The surface this antibody Fv covered on its target, a bacterial HIT family protein, was a helical face together with a short neighbouring strand and its flanking loops.

Target sequence: MNEPDVPSYRSSTPQGSSAEECPFCRIPAHAMVAASEHGIALLDAFPITPGHTLVVPRIHVASLFELPPGVQSDLWRLVSRVRSVMAEDPRLDGFTVGVNDGIAAGQTVPHAHIHVVPRRTGDVPDPRGGVRWVVPDRAAYWER

Starting Fv: VH: EVQLQESGPSLVKPSQTLSLTCSVTGDSISSESVSWIRKFPGNKLEYMGYIYYDGYTYYHPSLKSRISITRDTSKNQHYLQLSSVTTEDTATYYCANDNLFYWGEGTLVTVSA VL: DIVLTQSPATLSVTPGDSVSLSCRASQSVNKLLHWYQQKSHESPRLLIKYATKLASGIPSRFSGSGSGTDFTLSINSVETEDFGMYFCQQSFSDPLTFGGGTKLEIK

Numbering runs sequentially along each chain. Antibody residues carry VH or VL, and unlabelled residues belong to the target. Every structure and binding outcome here was computed, and none was measured.

At the start, VH lay along the helix from G70 to R77 and also reached the loop residue E37. VL covered the far end, at V85 and E88, while its CDR-L3 ran beside the V33–A35 strand and met R77 and R81. Each step made one swap in the running best and was compared with it.

The first step, VH Y58F, left predicted affinity about the same. The CDR-H2 tyrosine had rested against E37, and phenylalanine did likewise, suggesting that the hydroxyl added little. The starting design remained the running best.

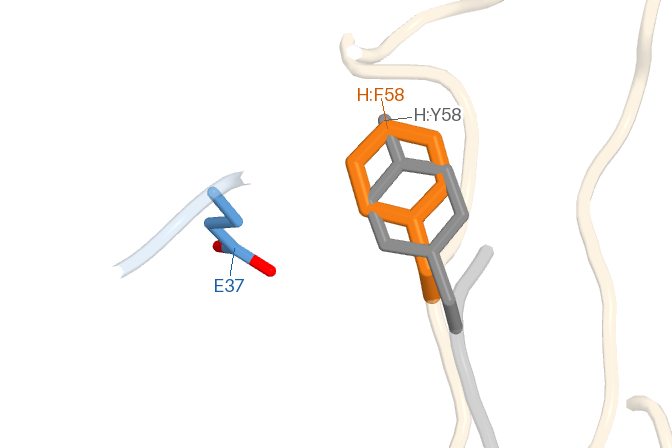
VH Y58F beside E37, with the old side chain in gray, the new one in orange and target residues in blue. Each close-up shows one of several predicted models, with close polar atoms joined by dashes; a bond that most other predictions lack is treated as absent in the text.

With VL D94S, the modelled interface deteriorated sharply. This CDR-L3 aspartate had formed salt bridges with R77 and R81, despite sitting near the like-charged D74. The serine variant could not be placed reliably on the target. Pairing with the arginines probably outweighed any repulsion from D74, and a neutral hydroxyl was a poor substitute.

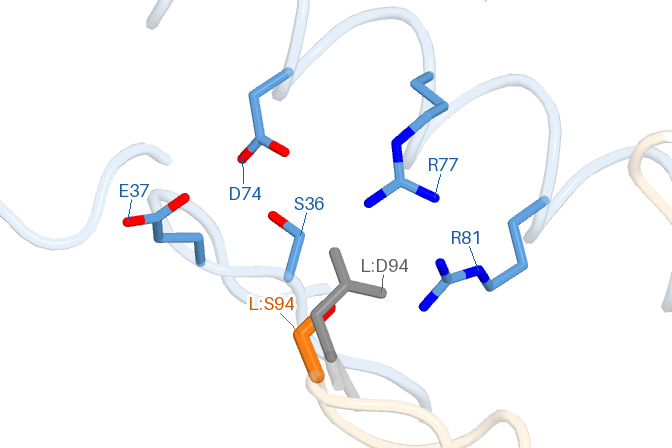
VL D94S laid onto the earlier design's pose, with S36, E37, D74, R77 and R81.

VH Y56R was expected to be a much weaker binder. The CDR-H2 tyrosine had lain across G70, S73 and D74, and its replacement left the binding mode uncertain. Arginine might seem a natural partner for D74, but a flat ring probably suited the shallow surface around the glycine better than a flexible, charged chain.

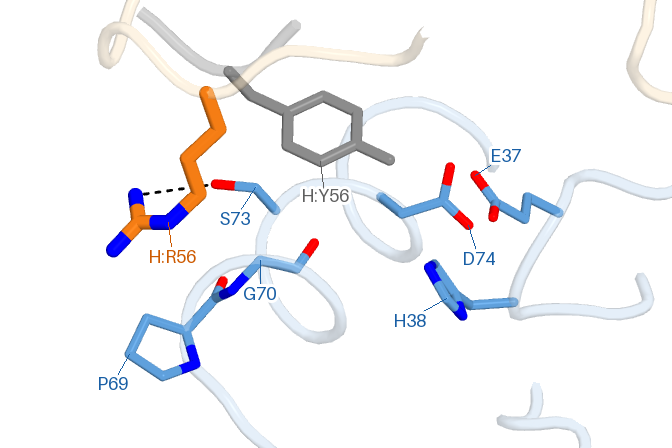
VH Y56R with E37, H38, P69, G70, S73 and D74.

Predicted affinity decreased steeply with VL F92W. Phenylalanine had nestled against M32, V33 and A34, while its backbone hydrogen-bonded to that of A35. No dependable arrangement emerged for tryptophan, whose larger ring system may not have fitted with the two backbones held so close.

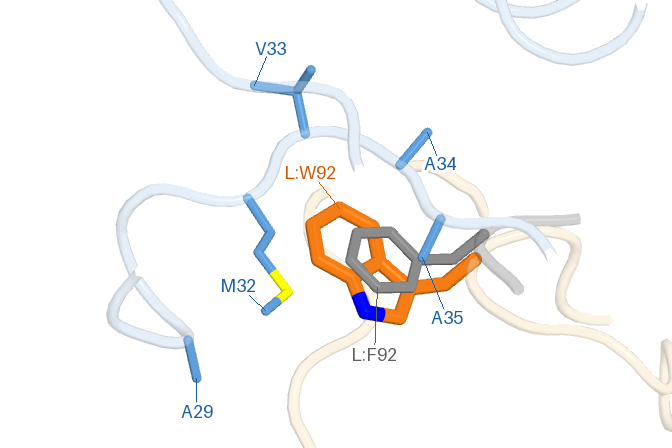
VL F92W laid onto the earlier design's pose, with A29, M32, V33, A34 and A35.

For VH Y52D, the modelled interface deteriorated badly. The CDR-H2 ring had leaned against R77, and the aspartate variant found no convincing position on the target. Although the charge was complementary, the short side chain presumably could not replace the broad surface that tyrosine offered the arginine.

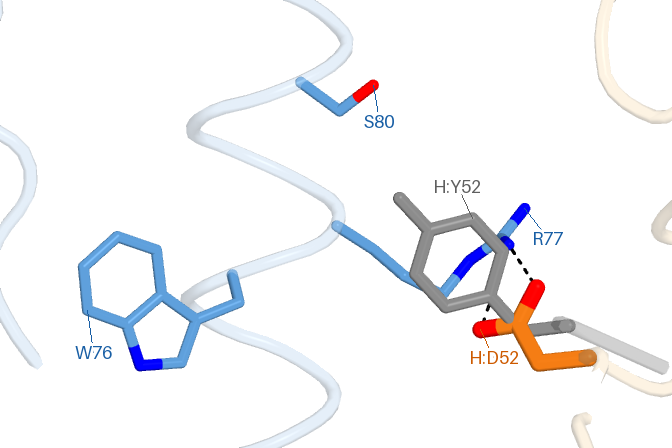
VH Y52D with W76, R77 and S80.

VL L32Y brought a large decrease in predicted affinity. The CDR-L1 leucine had made a hydrophobic contact with V85. With tyrosine the complex was poorly defined, so crowding by the longer, rigid side chain was only a possible explanation.

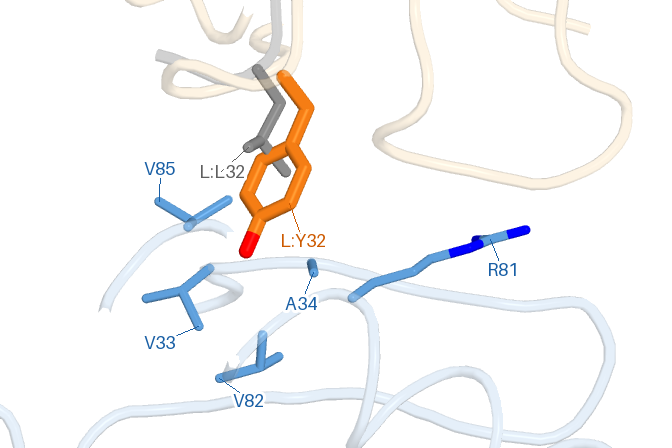
VL L32Y with V33, A34, R81, V82 and V85.

The next step, VH D54Y, was also expected to bind far more weakly. Aspartate in CDR-H2 had hydrogen-bonded to S73, and the variant had no trustworthy docked structure. Either the lost bond or the added bulk could have been responsible.

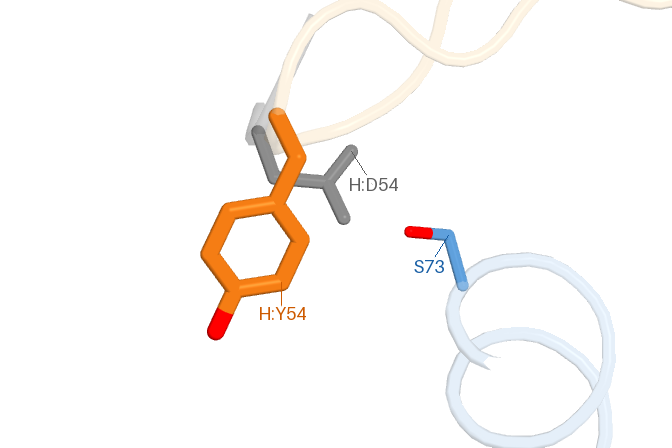
VH D54Y beside S73.

VL F92L made the modelled interface deteriorate severely, leaving the placement of the Fv unresolved. Leucine was still hydrophobic but lacked the flat ring that had covered M32, V33 and A34. Together with the tryptophan result, this suggested a requirement for a particular size and shape.

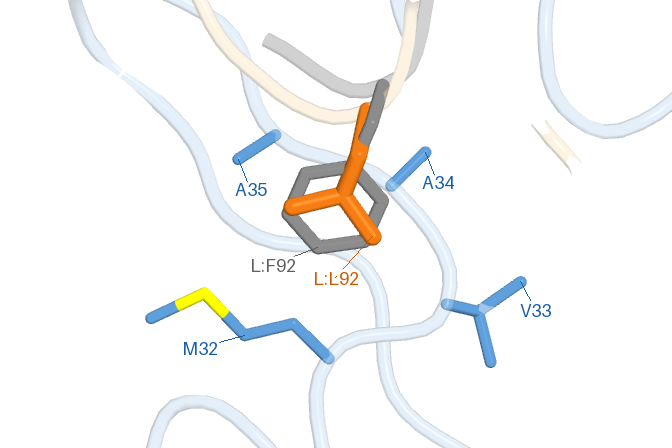
VL F92L with M32, V33, A34 and A35.

With VL S93D, predicted affinity increased. Serine had only grazed A35 and R81, whereas aspartate settled against A35 and formed a salt bridge with R58. Next door, VL D94 gained contact with S36 and a hydrogen bond to the E37 backbone. The salt bridges from VL D94 to R81 and from VH K64 to E37 were lost, but the new contacts apparently more than compensated. This variant became the running best.

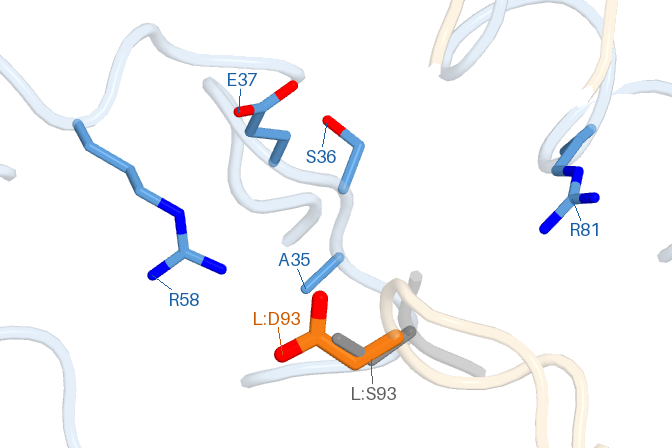
VL S93D with A35, S36, E37, R58 and R81.

Adding VH Y50D improved the modelled interface. The CDR-H2 tyrosine had touched and hydrogen-bonded to R77, and aspartate replaced that with a salt bridge. VH Y56 and VH Y58 now also pressed against R77, and VH Y52 gained a hydrogen bond to S80. The smaller residue plausibly let the surrounding rings close in while supplying a countercharge. Unlike at VH 52, trading a ring for an acid suited this position, and the swap was carried forward with VL S93D.

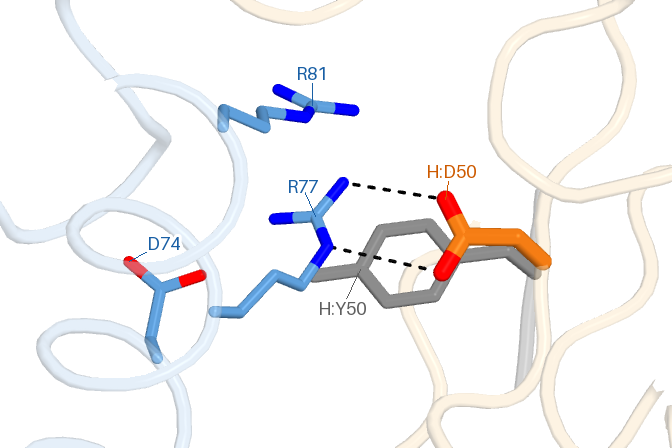
VH Y50D with D74, R77 and R81.

VL L32Y, tried on this new running best, was again expected to be a far weaker binder. This time the contacts could be read: tyrosine touched A34 and R81 as well as leucine's partner V85, while VL K53 no longer lay against E88. The ring may have nudged VL out of its preferred seat, and touching more residues did not help.

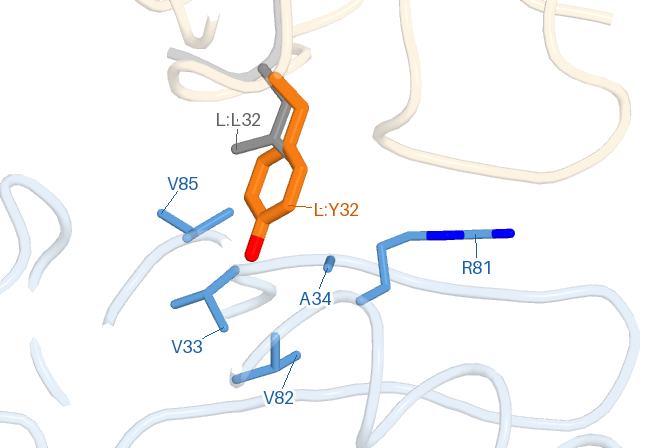
VL L32Y with V33, A34, R81, V82 and V85.

VL F92Y left the modelled interface about as good as before. Tyrosine lost phenylalanine's contact with M32 but kept V33, A34 and the backbone hydrogen bond to A35. A six-membered aromatic ring therefore seemed to be what this position needed, with or without a hydroxyl. The running best kept phenylalanine.

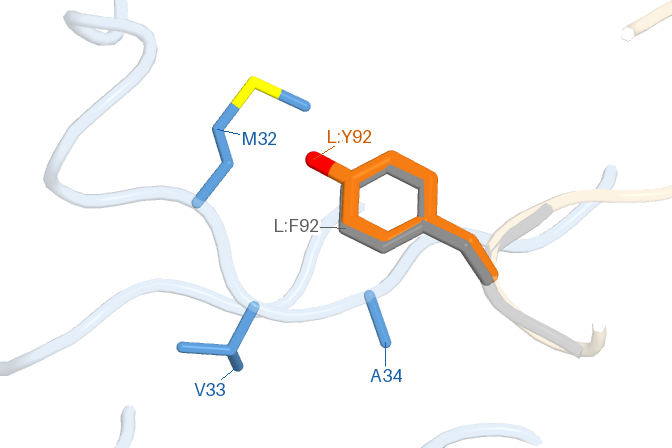
VL F92Y with M32, V33 and A34.

Predicted affinity decreased greatly with VL Y50T. The CDR-L2 tyrosine had spanned V85 and E88, but threonine only brushed V85, and VL K53 again lost its close fit against E88. A new hydrogen bond between VH Y56 and D74 did not make up for this. Threonine was probably too short to cover this end of the helix.

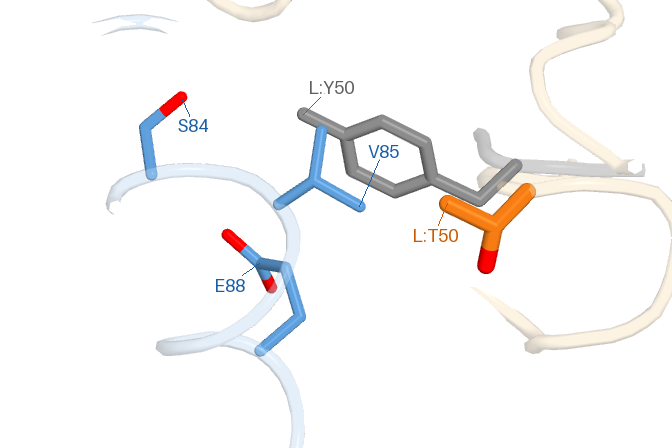
VL Y50T with S84, V85 and E88.

With VL L32F, the modelled interface deteriorated heavily. Phenylalanine kept leucine's contact with V85 and added V33 and A34, so the contacts alone did not explain the loss. Since both aromatics fared poorly, ring bulk or shape was a likelier cause than the tyrosine hydroxyl.

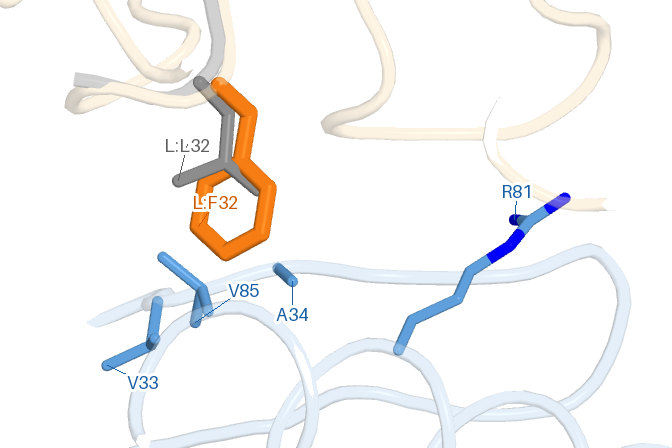
VL L32F with V33, A34, R81 and V85.

VH D54G gave essentially unchanged predicted affinity and was not kept. Glycine made no lasting contact with the target, so the hydrogen bond to S73 disappeared, as did the one from VH Y52 to S80. Those bonds appeared dispensable, which pointed to bulk as the problem with the earlier VH D54Y.

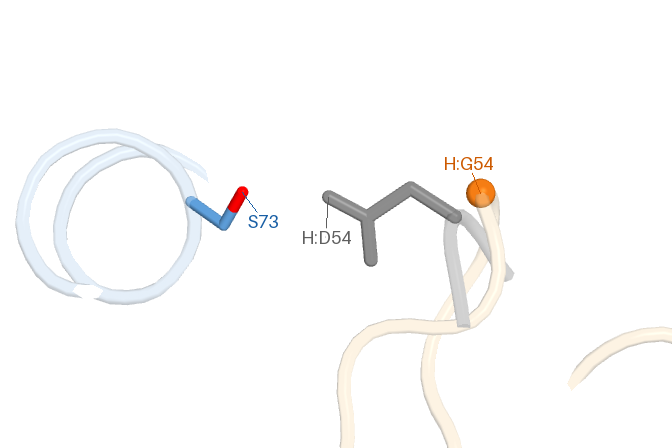
VH D54G beside S73.

VL L96Y was expected to be a stronger binder. The CDR-L3 leucine had scarcely reached R81, while tyrosine both lay against it and hydrogen-bonded to it. A longer side chain with a polar tip probably suited an arginine that leucine had left largely unattended. This variant became the running best.

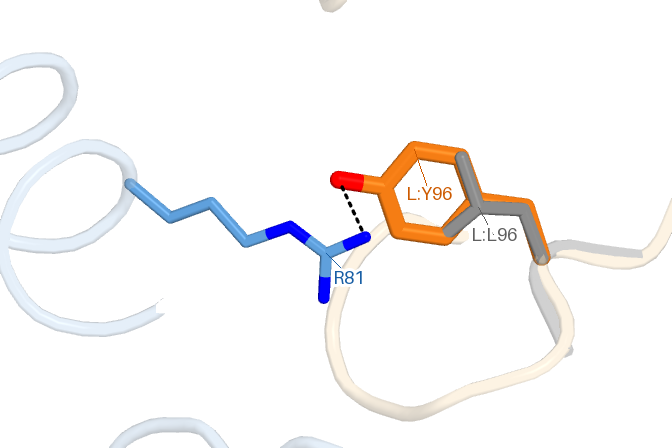
VL L96Y beside R81.

The best design overall combined VH Y50D with VL S93D/L96Y and was predicted to bind much more strongly than the start. Its interface was confidently modelled, and both salt bridges lost at the VL S93D step were present again.

Final Fv: VH: EVQLQESGPSLVKPSQTLSLTCSVTGDSISSESVSWIRKFPGNKLEYMGDIYYDGYTYYHPSLKSRISITRDTSKNQHYLQLSSVTTEDTATYYCANDNLFYWGEGTLVTVSA VL: DIVLTQSPATLSVTPGDSVSLSCRASQSVNKLLHWYQQKSHESPRLLIKYATKLASGIPSRFSGSGSGTDFTLSINSVETEDFGMYFCQQSFDDPYTFGGGTKLEIK

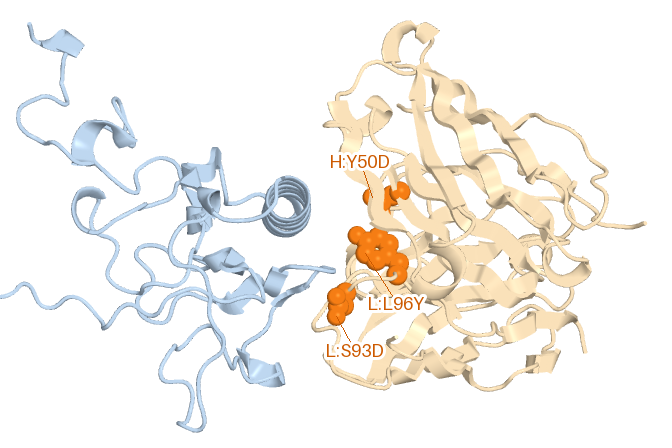
The final complex, with the target in pale blue, the binder in pale orange and side chains that differ from the start as orange spheres.

For this target, the predictions favored meeting its arginines with well-placed acids and tyrosines. Aspartates at VH 50 and VL 94 paired with R77, the latter also with R81, and aspartate at VL 93 reached R58. Tyrosines at VH 52 and VH 56 covered the helix around R77, with VL Y96 against R81. The strand preferred phenylalanine or tyrosine at VL 92, while the V85 and E88 end preferred leucine at VL 32 and tyrosine at VL 50. The VH 58 hydroxyl and the VH 54 side chain appeared optional.

The predictions argued against aromatics at VL 32, tyrosine at VH 54, and tryptophan or leucine at VL 92. They also disfavored removing the charge at VL 94, shortening VL Y50, or trading the rings at VH 52 and VH 56 for charged residues merely because an opposite charge lay nearby.